Shaping a nanobody against a FAS1-like dehydratase domain

How can a few protein loops cover a surface that is partly oily and partly charged? The site considered here, on the FAS1-like dehydratase domain-containing protein of Roseovarius indicus, spans helices, strands and a loop, and mixes valine and alanine with glutamate, arginine and histidine. Nonpolar groups gain from being buried, whereas polar groups need new partners to replace the water they lose.

Target sequence: MKVGDVLDRWEGVAEPGKVAEFERAVHRPEKSDVLPPTFLVVLGASFVERLVTEILPVDRTRVVHGEQSYQWLAEVRAGARLQAEAVLADMSEKAGRNGTLRFFTVEITWSSEGRPVCRDRSVVIERVPE

Starting nanobody (VHH): EVQLVESGGGLVQPGGSLRLSCAASGGLIFFMEIGWFRQAPGKEREFVAAIFALLDDTAYADSVKGRFTISADNSKNTAYLQMNSLKPEDTAVYYCAKGLLGTPTDWGQGTLVTVSS

This is the structural model for those sequences.
């Protein structure tokens, strides 16, 4: 596995019914035609969990979250088709107190109708014992 | 599958404090909605508090507001429930749970809290 590798792709629809369920769950019951940014944040979190469990070469019992950032590029309507592409944007190691820390940076580019709408960057840290 | 392990329960006098821990493995707590629920003998399980660190969001049942504080430490992959000003009616088995849009899907085994003289 090398920096620049595509880790996985996903495609789906931001269905209005699921958006409404999400809004009630986070106690934001107002109607909106615009997809809440937090909907993509949560969907991306599920995607990263799958990557840690199934794709990244890590012991998932030894991973913790390091950093998170988002770049919002465009609005998305409820009901829009969404595409996501996850890339291994960086990989590094540091000596830690009790072994090696391995850093994996995952960048997910979310798109709708061929246009990027969000870049989602997660840093995951694996603690590898001596 | 995420594994959740509660700890920190015990016997405490009214007015006392306890801190419960919910250690997670097999998943990243930062990306999870983690909740605390409790069940007293002969009663239904009830919501206590929840945190979703990714969204910087917390919620509390009215009965515990101002007395309980939920938090998370991402470097330890652990959520905490700080319980202050404990009352006999807080006596229950406390469960940590991972939610999916507000509906719990994974539960810990529970930790007993007894508030008694």

All structures and outcomes here are computed rather than measured, with each effect reflecting how a predicted interface is rated. Residues are numbered sequentially along each chain, not by an antibody scheme. Every change is made in the binder, and each variant is compared with the template, the best design so far. The first template is the starting nanobody, which has no reliably predicted binding position.

Gly26Ser+Gly102Asp ranks lower than the start. Both changes give a side chain to a flexible glycine, a small polar one in CDR1 and an acidic one in CDR3. Neither design docks convincingly, so contacts cannot explain the drop.

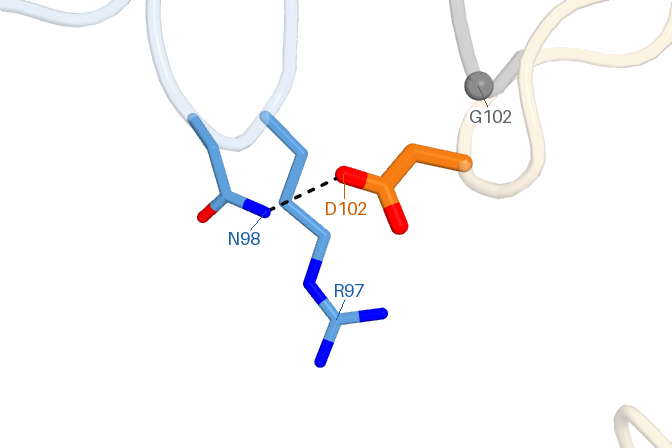
Gly102Asp near target Arg97 and Asn98, with the old binder laid onto the new pose; close-ups show old side chains in gray, new ones in orange and target residues in blue. Dashes in these pictures mark polar contacts in a single prediction; the description keeps to bonds found in a majority of the models.

Phe30Leu also ranks lower. This CDR1 position stays hydrophobic but loses its flat aromatic ring. The binder's placement remains uncertain, leaving no particular contact to blame, and Phe30 stays.

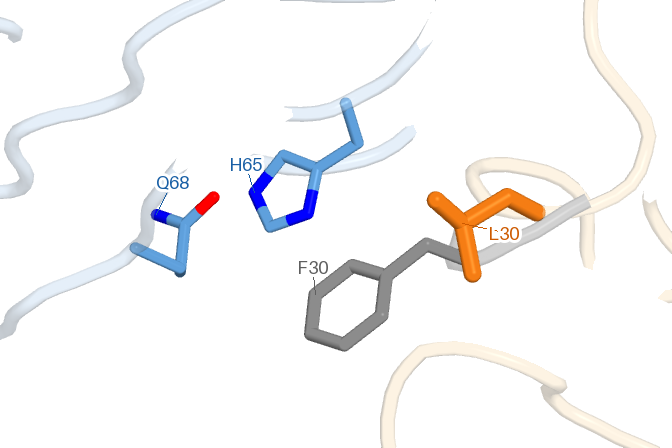
Phe30Leu with target His65 and Gln68.

With Met32Asn, the design ranks far higher. A long nonpolar side chain in CDR1 becomes a short amide, and the previously unsettled binder now has a defined position, with Asn32 hydrogen bonding to target Glu49. An amide can donate a hydrogen bond to a carboxylate, which methionine's side chain cannot, and this plausibly helps locate the loop. The variant becomes the template.

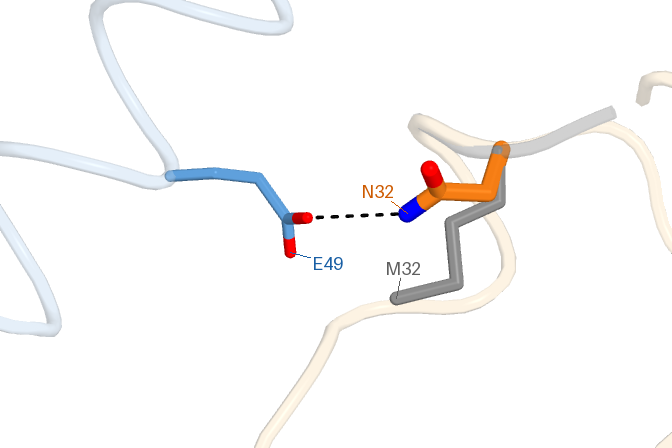
Met32Asn with target Glu49.

Asn32Gln+Phe52Tyr ranks far lower. Glutamine keeps the amide but carries it one carbon farther out, and it only grazes target Glu49 where asparagine made a hydrogen bond. In CDR2, Tyr52 rests against target Val42 just as phenylalanine did, while binder Leu28 gains packing on Glu49. The lost hydrogen bond is a likely cause, though the added tyrosine hydroxyl may also cost something.

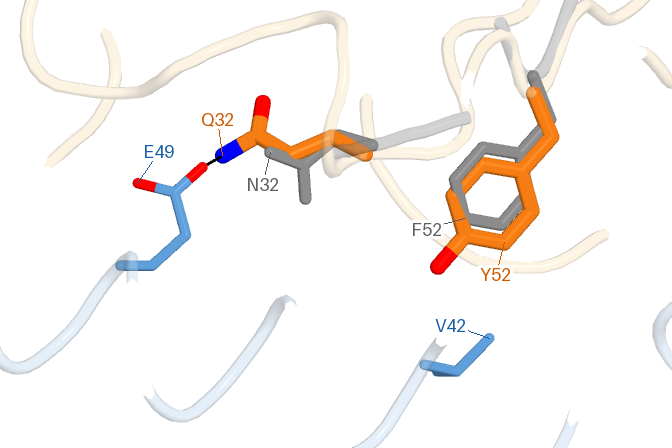
Asn32Gln+Phe52Tyr with target Val42 and Glu49.

Asp57Ile+Gly99Leu ranks higher and is carried forward. In CDR2, Asp57 had no lasting contact with the target, whereas Ile57 packs against target Arg28, whose side chain has a nonpolar stretch as well as a charge. Position 99 in CDR3 makes no consistent contact as either glycine or leucine. The new packing may help, but so might an effect of Leu99 on loop shape, and the two are not separated.

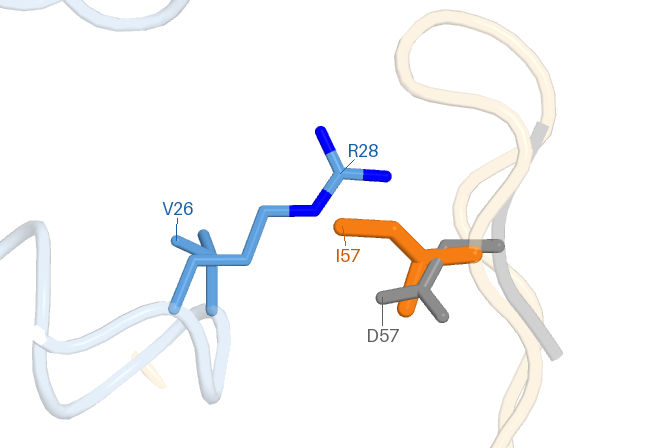
Asp57Ile with target Val26 and Arg28.

Next, Gly26Leu+Leu54Val ranks higher. In CDR1, Gly26 met target Arg60 through a backbone hydrogen bond, and Leu26 packs against that arginine instead. In CDR2, the shorter Val54 retains leucine's contact with target Val41. Binder Leu28 also gains packing on target Glu49. A closer fit of CDR1 is one possible reading, although either change could be responsible. Both enter the template.

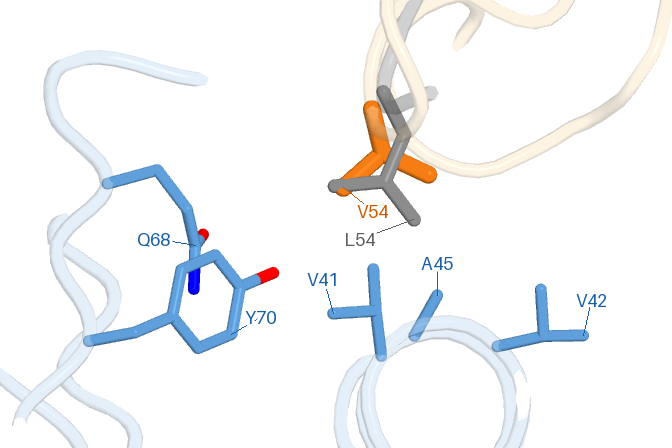
Leu54Val with target Val41, Val42, Ala45, Gln68 and Tyr70.

Phe30Gly+Leu55Ala ranks far lower. Phe30 lay against target His65 and Gln68, but glycine only brushes His65. In CDR2, Leu55 covered target Thr38, Val41 and Val42, while alanine hardly reaches Thr38 and Val41. The effects spread: binder Leu28 and Phe31 lose their packing on target Glu49, and binder Leu101 loses target Ala25, although binder Phe52 picks up target Ala45. Removing nonpolar bulk from both loops appears to loosen the whole interface.

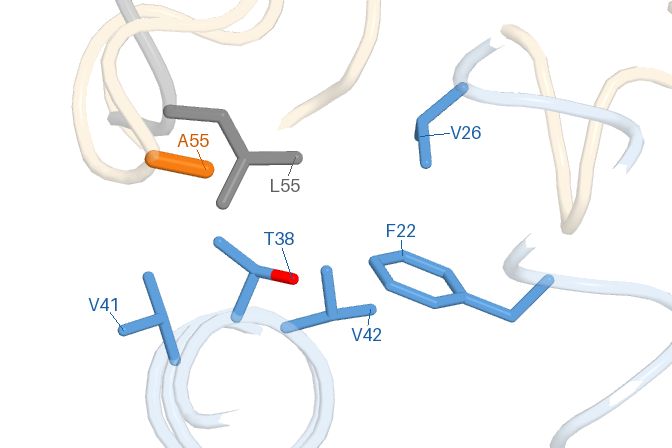
Leu55Ala with target Phe22, Val26, Thr38, Val41 and Val42.

The ranking is also far lower for Leu28Phe+Leu55Thr, which has no dependable docked position. In the template, binder Leu28 in CDR1 packs against target Glu49, Val63 and Val64, and its backbone hydrogen bonds to Glu49. A rigid ring may be too bulky there. Threonine at 55, meanwhile, is shorter and more polar than the leucine covering the target's Thr38, Val41 and Val42. Either mismatch could be enough.

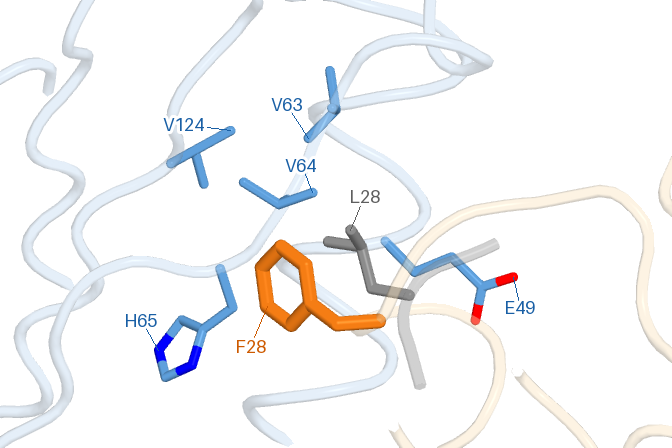
Leu28Phe with target Glu49, Val63, Val64, His65 and Val124.

Leu28Val+Phe52Gly likewise ranks far lower, and the prediction no longer settles on a placement. Valine may be too short to reach the surface that Leu28 covered, and glycine removes the ring that rested on target Val42. Both a larger and a smaller residue at binder position 28 have now accompanied large drops. That suggests leucine's shape matters, but each came with a second change.

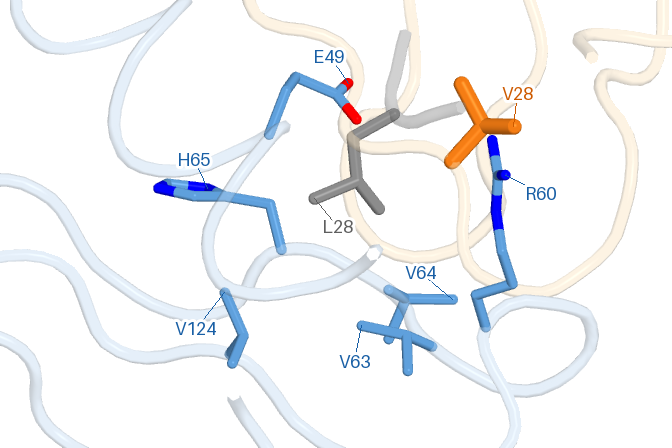
Leu28Val with target Glu49, Arg60, Val63, Val64, His65 and Val124, the variant laid onto the earlier design's pose.

For Phe31Trp+Asn32Asp, the result is a far lower rank and an uncertain placement. The template's Phe31, in CDR1, nestles among target Ala45, Val48, Glu49, His65 and Gln68, a space that tryptophan could overfill. Aspartate is about the size of asparagine, but replaces the hydrogen bond donor facing Glu49 with a negative charge. Crowding and charge repulsion are both reasonable explanations.

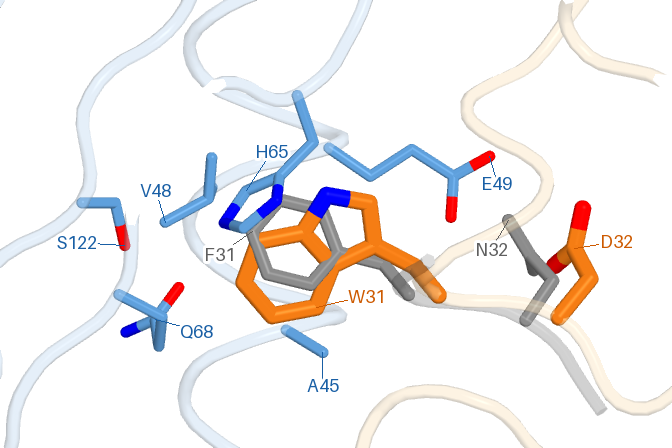
Phe31Trp+Asn32Asp with target Ala45, Val48, Glu49, His65, Gln68 and Ser122.

Ile57Pro+Gly102His ranks far lower. In the current template, Ile57 only skims target Val26, and proline makes no lasting contact. His102 packs on target Ala25, which glycine scarcely reached, but its CDR3 neighbor Leu101 loses target Glu21 and Phe22. The backbone hydrogen bond from binder Leu28 to target Glu49 goes too. Histidine may displace Leu101, or proline may distort CDR2; in either case the added contact does not make up for the losses.

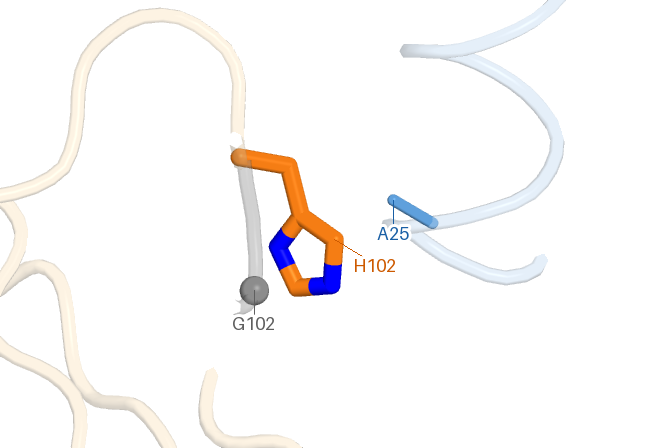
Gly102His with target Ala25.

Val54Leu+Ile57Val ranks lower. Restoring leucine at 54 keeps the packing on target Val41 and extends it to target Gln68, while shortening residue 57 removes its faint touch on target Val26. These small differences do not readily explain the result. It agrees with the earlier gain that included Val54, but again that position does not change alone.

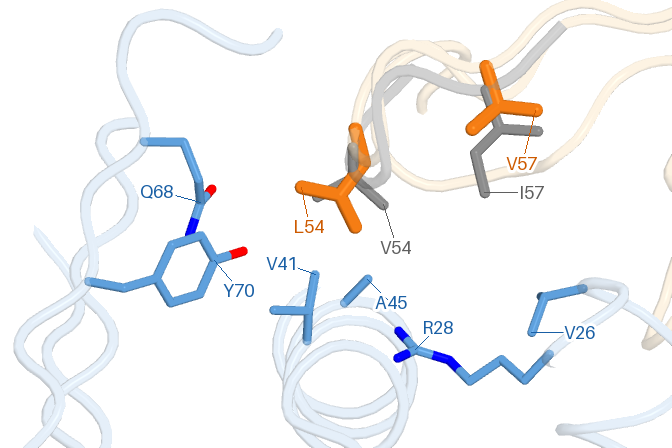
Val54Leu+Ile57Val with target Val26, Arg28, Val41, Ala45, Gln68 and Tyr70.

Leu26Lys+Phe31Tyr ranks far lower. Lys26 still packs on target Arg60 and also reaches Thr61, but it brings a positive charge alongside the arginine. Tyr31 keeps the packing on target Ala45 and Val48, loses Glu49, and now hydrogen bonds to His65, Gln68 and Ser122. The new bonds may fail to repay the cost of burying a hydroxyl, or the like charges may be the trouble. Extra hydrogen bonds do not guarantee a better design.

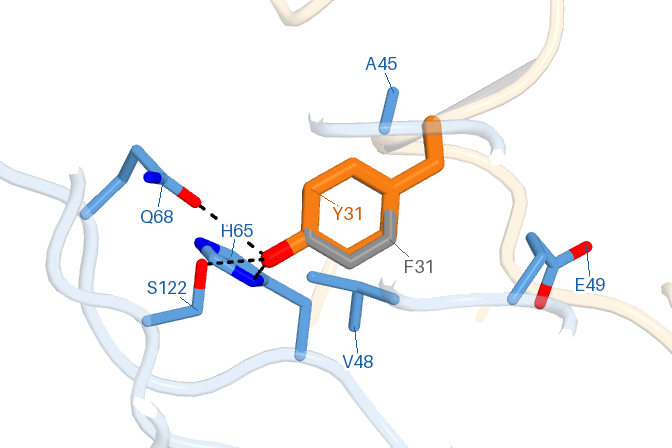
Phe31Tyr with target Ala45, Val48, Glu49, His65, Gln68 and Ser122.

Asn32Ala, on its own, ranks far lower. The hydrogen bond to target Glu49 disappears, and alanine finds no stable contact in its place. Since nothing else changes, the effect belongs to this position. It implies that asparagine's advantage over methionine comes from more than smaller size. Together with the glutamine and aspartate variants, it points to a neutral donor of just this length.

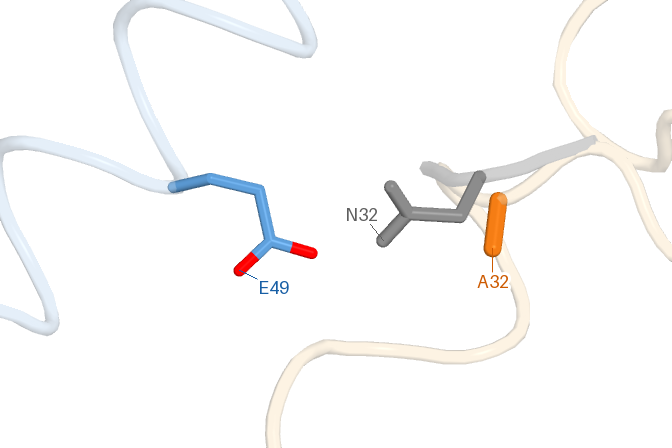
Asn32Ala with target Glu49.

Leu26Gly+Leu101Gly ranks lower. Gly26 returns to its backbone hydrogen bond with target Arg60, giving up leucine's packing. Leu101 lay across target Glu21, Phe22 and Ala25, and glycine retains only a light touch on Ala25. Uncovering this helical patch probably contributes. The drop is milder than for the variant that trimmed Phe30 and Leu55, hinting that these two leucines together carry less of the interface.

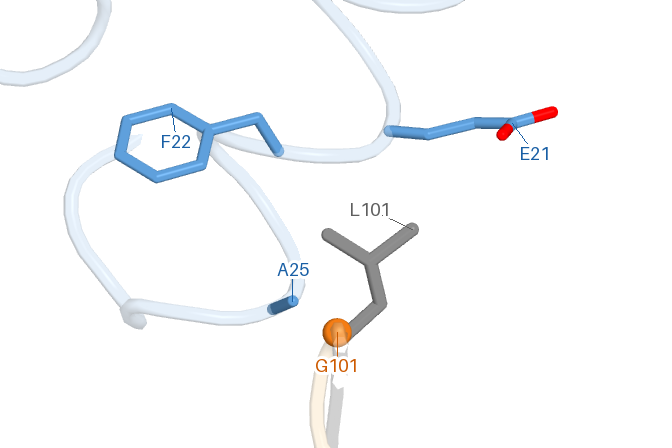
Leu101Gly with target Glu21, Phe22 and Ala25.

With Leu26Ile+Leu55Phe, the design ranks far lower and cannot be placed with confidence. Both changes preserve hydrophobicity but alter shape. Isoleucine branches closer to the backbone than the leucine that lay on target Arg60, and phenylalanine may be too broad for the spot beside target Thr38, Val41 and Val42. Alanine, threonine and phenylalanine at 55 have each appeared in much poorer variants, always with another change.

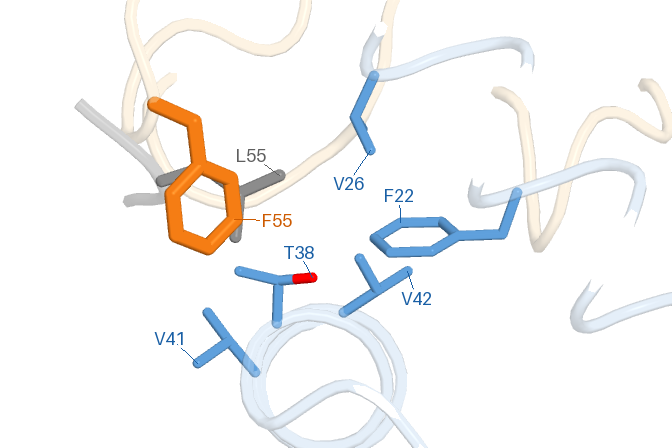
Leu55Phe with target Phe22, Val26, Thr38, Val41 and Val42.

Leu26Ile+Ile57Leu ranks far lower as well. Ile26 makes a backbone hydrogen bond to target Arg60 in place of leucine's packing, while Leu57 sits more fully against target Val26. Elsewhere, binder Phe31 loses target Glu49 and binder Leu101 loses target Glu21. Ile26 is common to this large drop and the previous one, so its branching may disturb CDR1, and the previous drop cannot be assigned to Phe55 alone.

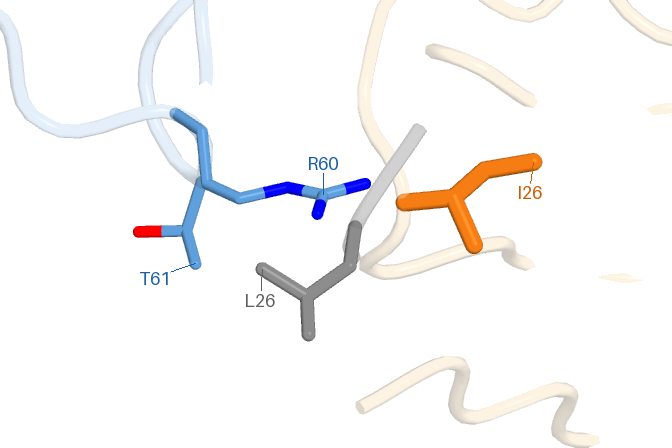
Leu26Ile with target Arg60 and Thr61.

The best design overall is the template carrying Gly26Leu+Met32Asn+Leu54Val+Asp57Ile+Gly99Leu. It ranks far higher than the start, and its interface is predicted with confidence.

Final nanobody: EVQLVESGGGLVQPGGSLRLSCAASLGLIFFNEIGWFRQAPGKEREFVAAIFAVLDITAYADSVKGRFTISADNSKNTAYLQMNSLKPEDTAVYYCAKLLLGTPTDWGQGTLVTVSS

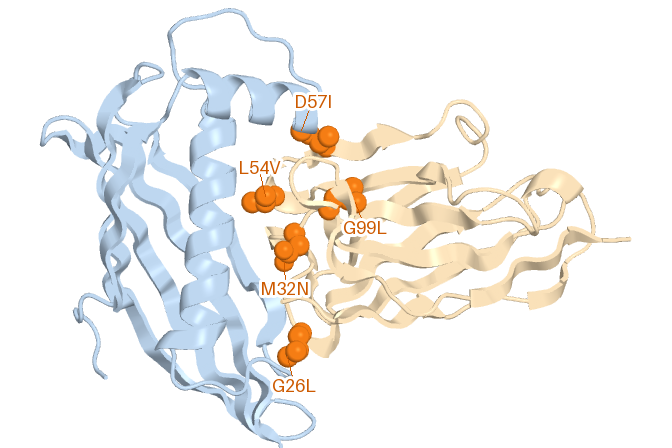
The whole final complex, with the target in pale blue, the binder in pale orange and the side chains that differ from the start as orange spheres.

Against this target, the predictions favor closely fitted nonpolar side chains around one well-placed polar group. The clearest preference is for binder Asn32, donating a hydrogen bond to target Glu49. The rest of CDR1 supplies packing: Phe31 among target Ala45, Val48, Glu49, His65 and Gln68, Phe30 against His65 and Gln68, Leu28 on Glu49, Val63 and Val64, and Leu26 along Arg60. In CDR2, Phe52, Val54 and Leu55 cover the target's helical Thr38, Val41 and Val42. In CDR3, Leu101 covers target Glu21, Phe22 and Ala25. The binder's framework residues Glu1 and Ser75 add backbone hydrogen bonds to target Arg60 and Arg127, respectively, while Ile57 and Leu99 have no clear contact role in the final model.

The predictions argue against removing, lengthening or charging the amide at binder position 32. With less certainty, because the changes came in pairs, they also disfavor stripping the packing residues to glycine or alanine, resizing Leu28 or Leu55, enlarging Phe31, and placing lysine or isoleucine at 26. They favor side chains whose length and branching suit each patch and leave the neighboring contacts intact.